# Substitutions in a minibinder against a Bacteroidota copper chaperone

The target was a copper chaperone from Bacteroidota.

Target sequence: MDALPQKTVLIFKTNIKHHDDVSVVTPLLNQTHGIHQWNVATDDVDKVLRIETFQLQADEIINLINSAGYHCEEFLY

Starting binder sequence: MSEEKLRRMAELILRAYARMTPPERRVFRRKFRRLVRKGLSPEEIVEEMLRFLARFQGEPEEYERVLREQ

Co-folded model of the target and the binder:
Amino acid sequence: MDALPQKTVLIFKTNIKHHDDVSVVTPLLNQTHGIHQWNVATDDVDKVLRIETFQLQADEIINLINSAGYHCEEFLY
Amino acid sequence: MSEEKLRRMAELILRAYARMTPPERRVFRRKFRRLVRKGLSPEEIVEEMLRFLARFQGEPEEYERVLREQ
């Protein structure tokens, strides 16, 4: 029973590394309904993208980031 | 750095870790292991981990404030 929606955290490896890359993905992520909060650690070796969401699936985020021209794969390890 | 600042940074890191999901903890541990392999001192590791958390978790105000203290 889901009386209250459960916030989930999705983690991805990306190649979003420069300020300009962040500028490209920022409006895409900010406009996406269902993303509660997002962060990208561009100084990390895997450039991890962290998404807080109630409803979105990993594939939806992967497709969005890929459409902007960036690599994105789910970090499950 | 002062013992008080180090204690506050460590406390912030421990609280953050306690709230992490399993995938987040794996990223955290990967980062920690890499810093250890680089030969950083414990104080340097705590500081770098807090810098990482500020970017990774989006709680920059408190983390950045503590990092800026003398």

All structures were predicted, and each gain or loss came from comparing computed interfaces, not from measurement.

## Round 1: Glu24 to Leu

Replacing binder Glu24 with Leu caused a large predicted loss relative to the starting design. From helix 2, the glutamate had rested against target Val9 and Ile11 and formed a salt bridge with target Arg50. Leucine is hydrophobic and cannot pair with arginine, which may explain the loss, although the variant could not be placed reliably on the target. The starting design remained the current lead.

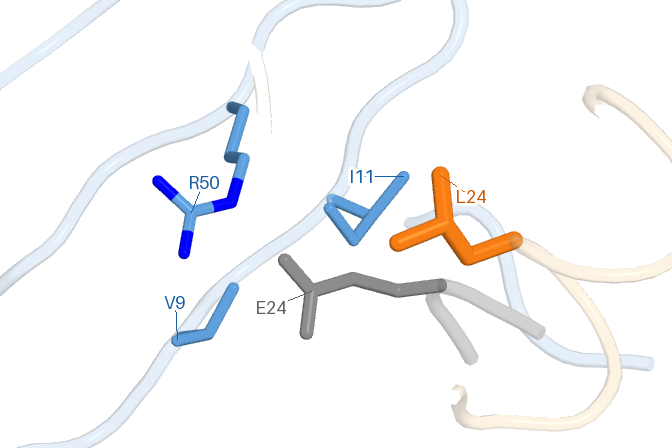
Binder Glu24 to Leu, with the old side chain in gray, the new one in orange, and target Val9, Ile11 and Arg50 in blue. Here and below, any dashes link polar atoms that lie close in one sampled model; some don't hold up in repeat predictions, and the text doesn't count them.

## Round 2: Arg34 to Lys

Binder Arg34 to Lys gave a predicted loss and was not kept. Arginine at this helix 2 position had packed against target Val45, whereas lysine only grazed it. Since the charge was preserved, the shorter reach of lysine was a possible cause.

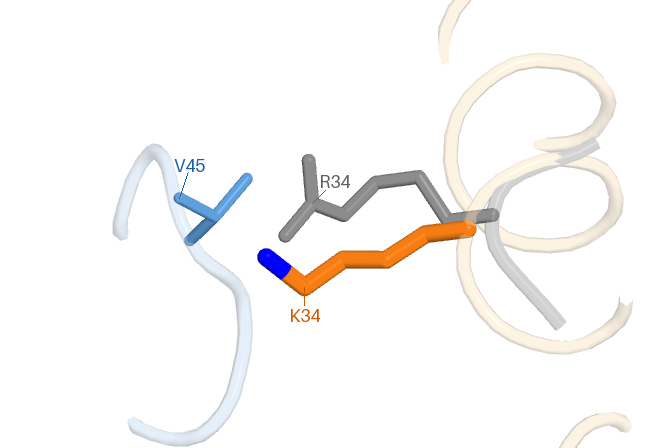
Binder Arg34 to Lys, shown with target Val45.

## Round 3: Arg34 to Glu

Changing binder Arg34 to Glu produced a predicted gain, and the variant became the current lead. Glutamate retained the packing against target Val45 but brought a negative charge close to target Asp44. That pairing would ordinarily be unfavorable, so the contacts did not explain the gain.

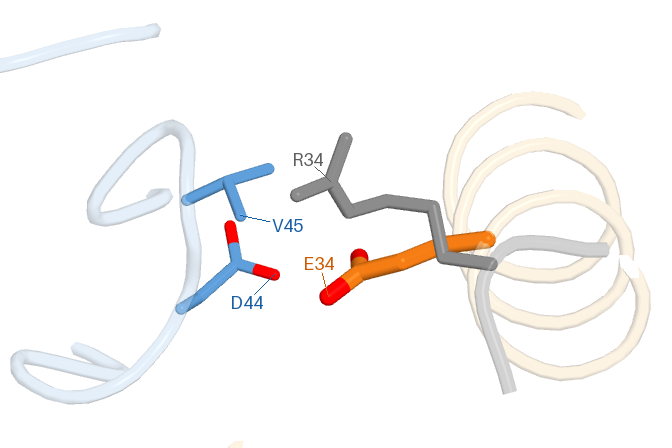
Binder Arg34 to Glu, shown with target Asp44 and Val45.

## Round 4: Glu59 to Asp

Binder Glu59 to Asp left the prediction essentially unchanged and was not adopted. Neither acidic side chain made a lasting contact with the target from this loop position. Elsewhere, binder Arg55 stopped packing against target Asp43, at no evident cost.

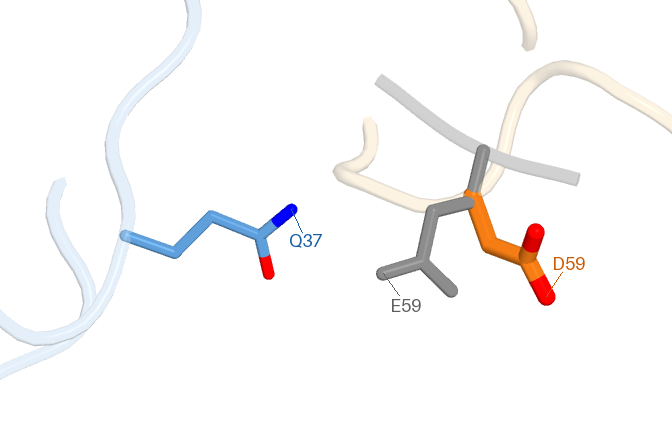
Binder Glu59 to Asp, shown with target Gln37.

## Round 5: Thr21 to Leu

A predicted gain followed the substitution of binder Thr21 to Leu, which joined Glu34 in the current lead. The loop threonine had touched target Val9, and leucine extended that contact to the neighboring Thr8. The larger, nonpolar side chain probably covered this target strand more fully.

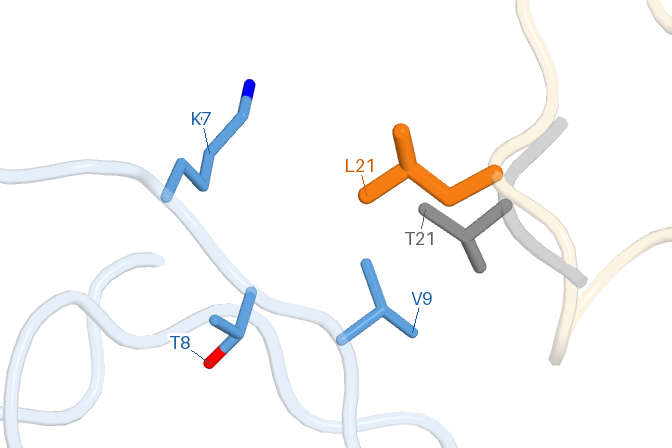
Binder Thr21 to Leu, shown with target Lys7, Thr8 and Val9.

## Round 6: Arg30 to Met

Binder Arg30 to Met led to a large predicted loss and was discarded. From helix 2, arginine had formed salt bridges with target Asp44 and Asp46 while lying against Val45 and Phe75. Methionine contacted target Phe75 and Tyr77 but offered the acidic loop no charge.

Binder Lys31 took over the salt bridges, while binder Glu34 lost contact with target Val45 and binder Phe52 with target Val48. A neighboring positive charge apparently could not stand in for the arginine.

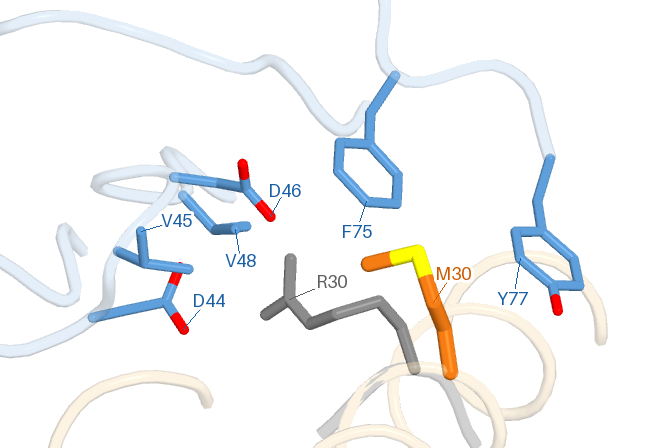
Binder Arg30 to Met, shown with target Asp44, Val45, Asp46, Val48, Phe75 and Tyr77.

## Round 7: Glu24 to Arg

The substitution of binder Glu24 to Arg brought a large predicted loss, leaving the current lead in place. Glutamate had contacted target Val9 and paired with target Arg50, whereas the variant had no dependable modelled arrangement. A positive charge facing Arg50 would be expected to turn attraction into repulsion.

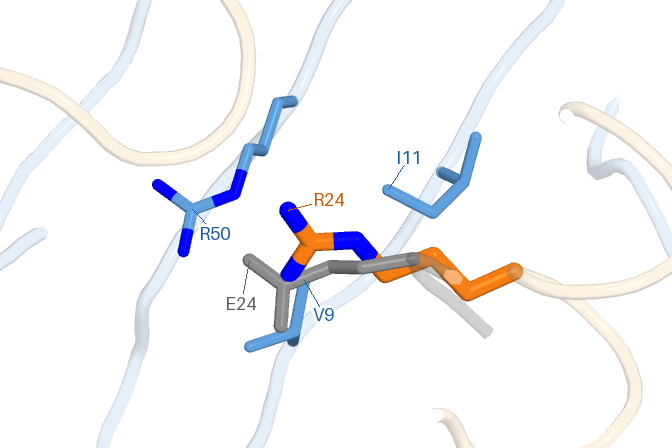
Binder Glu24 to Arg, shown with target Val9, Ile11 and Arg50.

## Round 8: Glu24 to Gln

With binder Glu24 changed to Gln, the predicted loss was large, and the glutamate was retained. Glutamine preserved the contact with target Val9 but not the salt bridge to target Arg50. Binder Phe52 and Arg55 also came away from target Ala41, although binder Gly58 gained a backbone hydrogen bond to target Gln37. Because glutamine is nearly the same size as glutamate, the result pointed to charge as the important property.

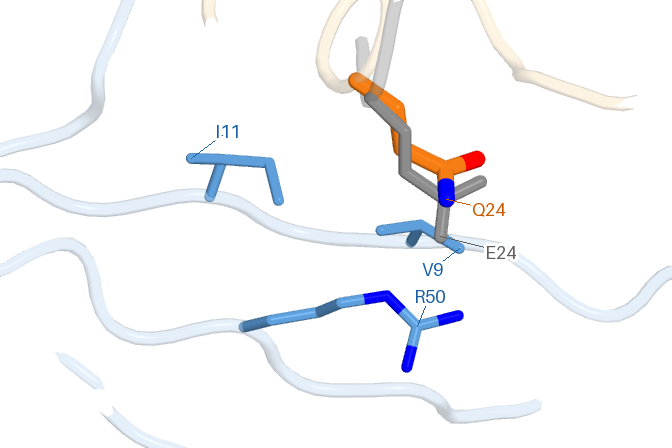
Binder Glu24 to Gln, shown with target Val9, Ile11 and Arg50.

## Round 9: Phe56 to Ala

Binder Phe56 to Ala resulted in a large predicted loss and was set aside. The aromatic ring on helix 3 had lain against Ile11, Val48 and Arg50 on the target's strands, while alanine scarcely reached target Asn39 and Arg50.

Binder Phe52 also lost its packing with target Ala41 and Val48, as did binder Arg55 with Ala41. Added packing between binder Arg30 and target Asp46 did not compensate. The ring thus seemed both to cover a hydrophobic patch and to help seat its helix.

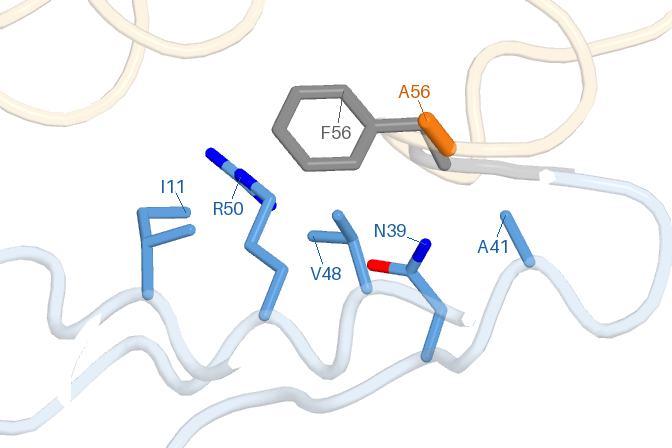
Binder Phe56 to Ala, shown with target Ile11, Asn39, Ala41, Val48 and Arg50.

## Round 10: Arg30 to Glu

A large predicted loss accompanied binder Arg30 to Glu, which was not carried forward. The salt bridges to target Asp44 and Asp46 disappeared, leaving only a glancing contact with target Phe75. Neither the new residue nor binder Glu34 packed against target Val45. The acidic loop most likely repelled the added carboxylate.

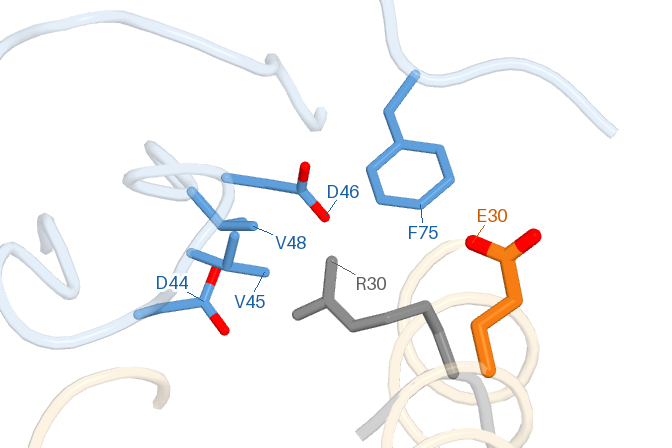
Binder Arg30 to Glu, shown with target Asp44, Val45, Asp46, Val48 and Phe75.

## Round 11: Glu24 to Val

Exchanging binder Glu24 for Val gave a large predicted loss, and the current lead stood. The variant's position on the target was too uncertain for contacts to be assigned. Valine cannot reproduce the salt bridge to target Arg50, and its branching near the backbone may also have suited the helix poorly.

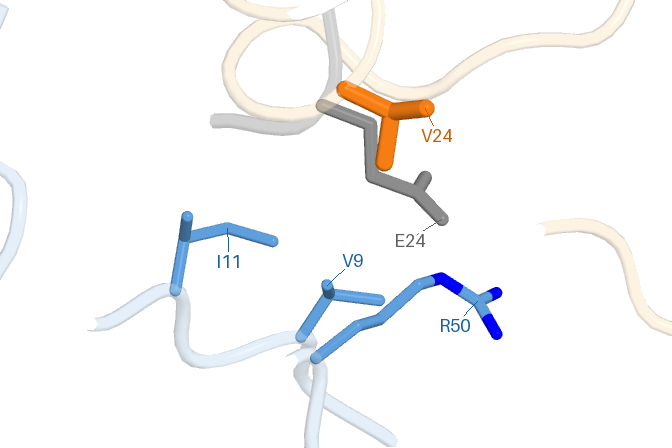
Binder Glu24 to Val, shown with target Val9, Ile11 and Arg50.

## Round 12: Arg55 to Met

Binder Arg55 to Met was about neutral in the prediction and was not taken up. Like arginine, methionine reached from helix 3 to target Ala41 and Asp43, but it formed no salt bridge with the aspartate. This suggested that the charge pair contributed little as long as the packing remained.

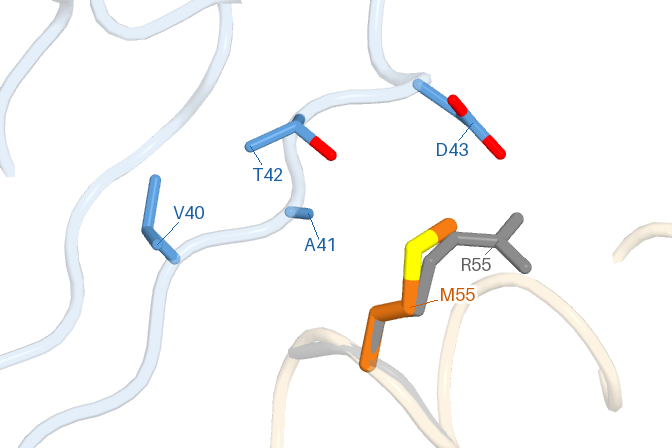
Binder Arg55 to Met, shown with target Val40, Ala41, Thr42 and Asp43.

## Round 13: Arg30 to Ile

Substituting Ile for binder Arg30 produced a predicted loss, so the arginine stayed. Isoleucine lay against target Phe75 and Tyr77, and the salt bridges to target Asp44 and Asp46 passed to binder Lys31. Binder Glu34 left target Val45 and sat near Asp46 instead of Asp44, while binder Phe52 lost contact with target Val48.

Hydrophobic contact again appeared to be an inadequate replacement for arginine. The contacts did not show why isoleucine cost less than methionine.

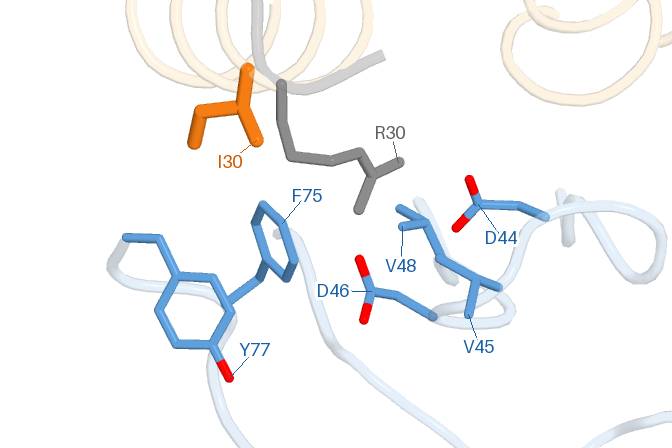
Binder Arg30 to Ile, shown with target Asp44, Val45, Asp46, Val48, Phe75 and Tyr77.

## Round 14: Phe52 to His

Binder Phe52 to His incurred a large predicted loss and was dropped. Phenylalanine on helix 3 had nestled against target Ala41, Asp44 and Val48, but histidine held no persistent contact. Packing was also lost between binder Glu34 and target Val45 and between binder Arg55 and target Ala41, though binder Gly58 gained a backbone hydrogen bond to target Gln37. The smaller, more polar ring was probably a poor match for this largely nonpolar spot.

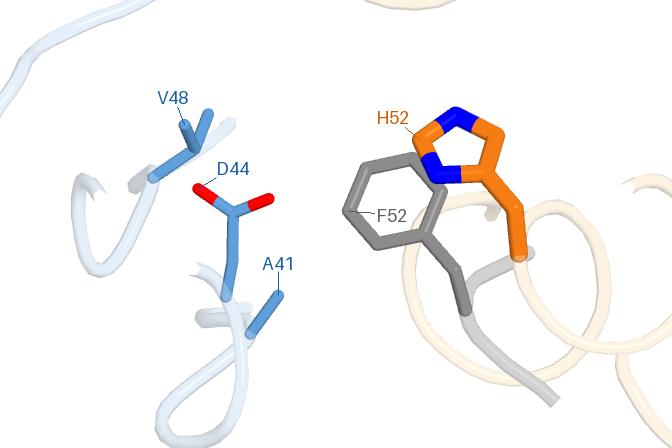
Binder Phe52 to His, shown with target Ala41, Asp44 and Val48.

## Round 15: Glu24 to Ser

Changing binder Glu24 to Ser caused a large predicted loss, and the current lead was kept. Serine only brushed target Val9, Ile11 and Arg50. Binder Pro23 now touched target Val9, and binder Phe56 made a backbone hydrogen bond to target Arg50. These additions apparently could not make up for the reach and charge of glutamate.

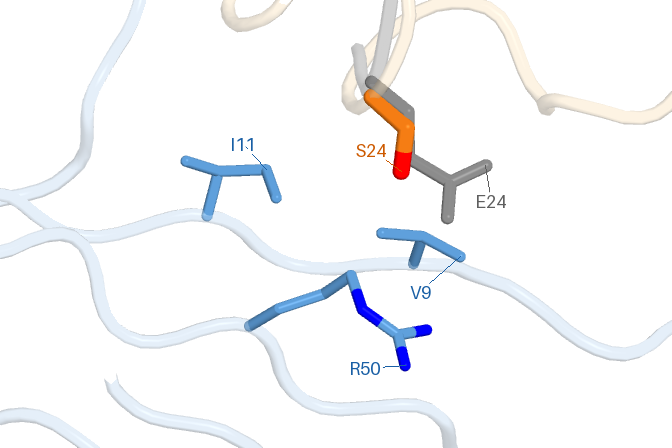
Binder Glu24 to Ser, shown with target Val9, Ile11 and Arg50.

## Round 16: Arg55 to Gln

Binder Arg55 to Gln yielded a predicted gain and entered the current lead alongside Leu21 and Glu34. Glutamine kept the packing against target Ala41 and Asp43. In place of the salt bridge, it formed hydrogen bonds to the backbone of target Thr42 and Asp43 and to the Asp43 side chain. Methionine had kept the same packing without a gain, so these hydrogen bonds were the likely source of the improvement.

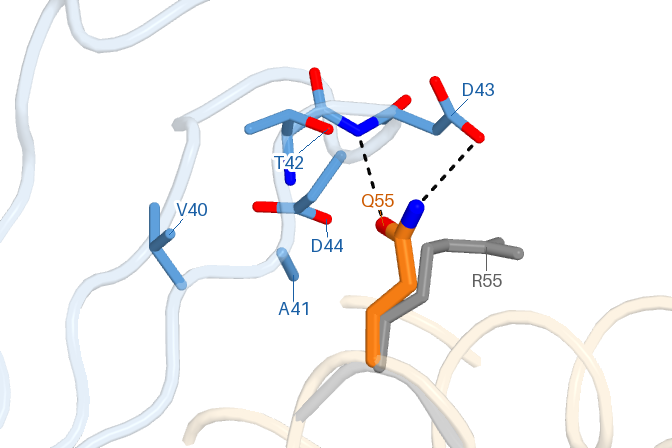
Binder Arg55 to Gln, shown with target Val40, Ala41, Thr42, Asp43 and Asp44.

## Round 17: Gly58 to Ala

No appreciable predicted change came from binder Gly58 to Ala, and it was not retained. The loop glycine had skimmed target Asn39, whereas alanine rested against target Gln37. Meanwhile, the backbone hydrogen bond of binder Gln57 moved from target Gln37 to Asn39. This edge of the interface seemed able to trade contacts with little net effect.

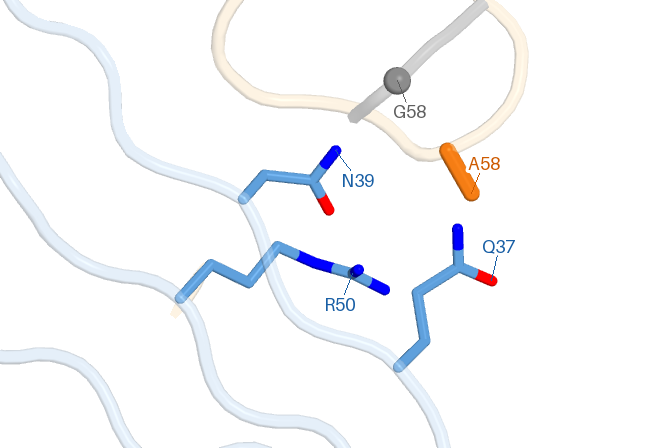
Binder Gly58 to Ala, shown with target Gln37, Asn39 and Arg50.

## Round 18: Glu24 to Trp

Binder Glu24 to Trp gave a large predicted loss and was rejected. No well-defined complex emerged for the variant. Tryptophan lacks the charge that had paired glutamate with target Arg50, and its bulk may also have been hard to fit beside target Val9.

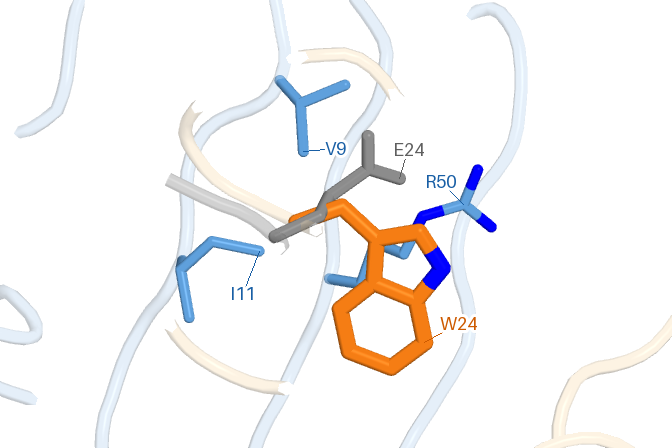
Binder Glu24 to Trp, shown with target Val9, Ile11 and Arg50.

## Round 19: Arg25 to Lys

The prediction stayed about level when binder Arg25 was changed to Lys, and the current lead was unaltered. Neither side chain engaged the target consistently from this helix 2 position, which probably explained why the exchange mattered so little.

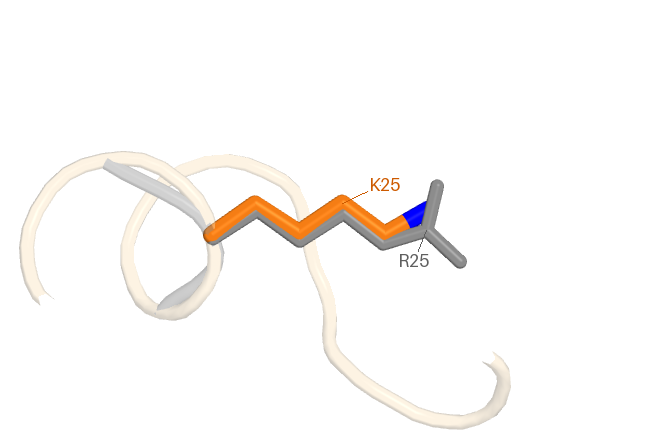
Binder Arg25 to Lys, with no target residue near enough to be drawn.

## Final design: Thr21 to Leu, Arg34 to Glu and Arg55 to Gln

The best design was the one reached in round 16. It showed a large predicted gain over the starting design, and its interface was modelled with confidence.

Final binder sequence: MSEEKLRRMAELILRAYARMLPPERRVFRRKFRELVRKGLSPEEIVEEMLRFLAQFQGEPEEYERVLREQ

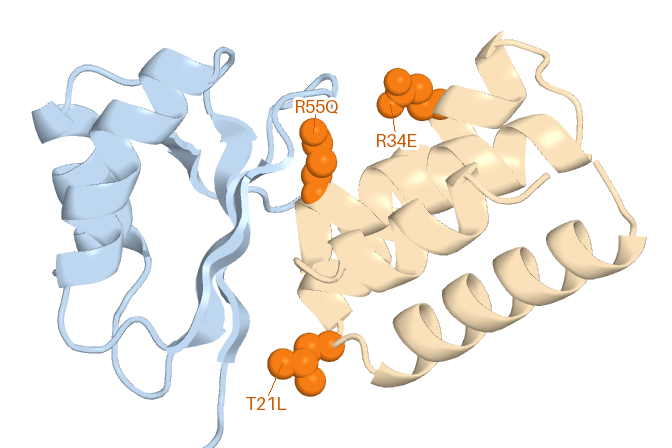
The final complex, with the target in pale blue, the binder in pale orange, and the substituted binder side chains Leu21, Glu34 and Gln55 as orange spheres.

## What the target wanted from a binder

The predictions favored a hydrophobic center flanked by specific charge pairs. Binder Phe52 and Phe56 together covered target Ile11, Ala41 and Val48, and both positions appeared to need a large nonpolar side chain. Binder Val27 added packing against target Ile11, Val48 and Phe75 but was never varied. Among the charged residues, binder position 24 favored glutamate opposite target Arg50, and position 30 favored arginine opposite target Asp44 and Asp46.

The predicted gains arose around these anchors. At binder position 55, a neutral amide that hydrogen-bonded to the target loop did better than a salt-bridging arginine. Position 21 favored leucine against target Val9, although its added contact with target Thr8 did not persist in the final model. Position 34 favored glutamate over arginine, for reasons the contacts left unclear.

The predictions argued against neutral or positive residues at binder position 24, hydrophobic or acidic residues at 30, lysine at 34, histidine at 52, and removal of the ring at 56. Conservative substitutions at binder positions 25, 58 and 59 were tolerated but brought no predicted gain.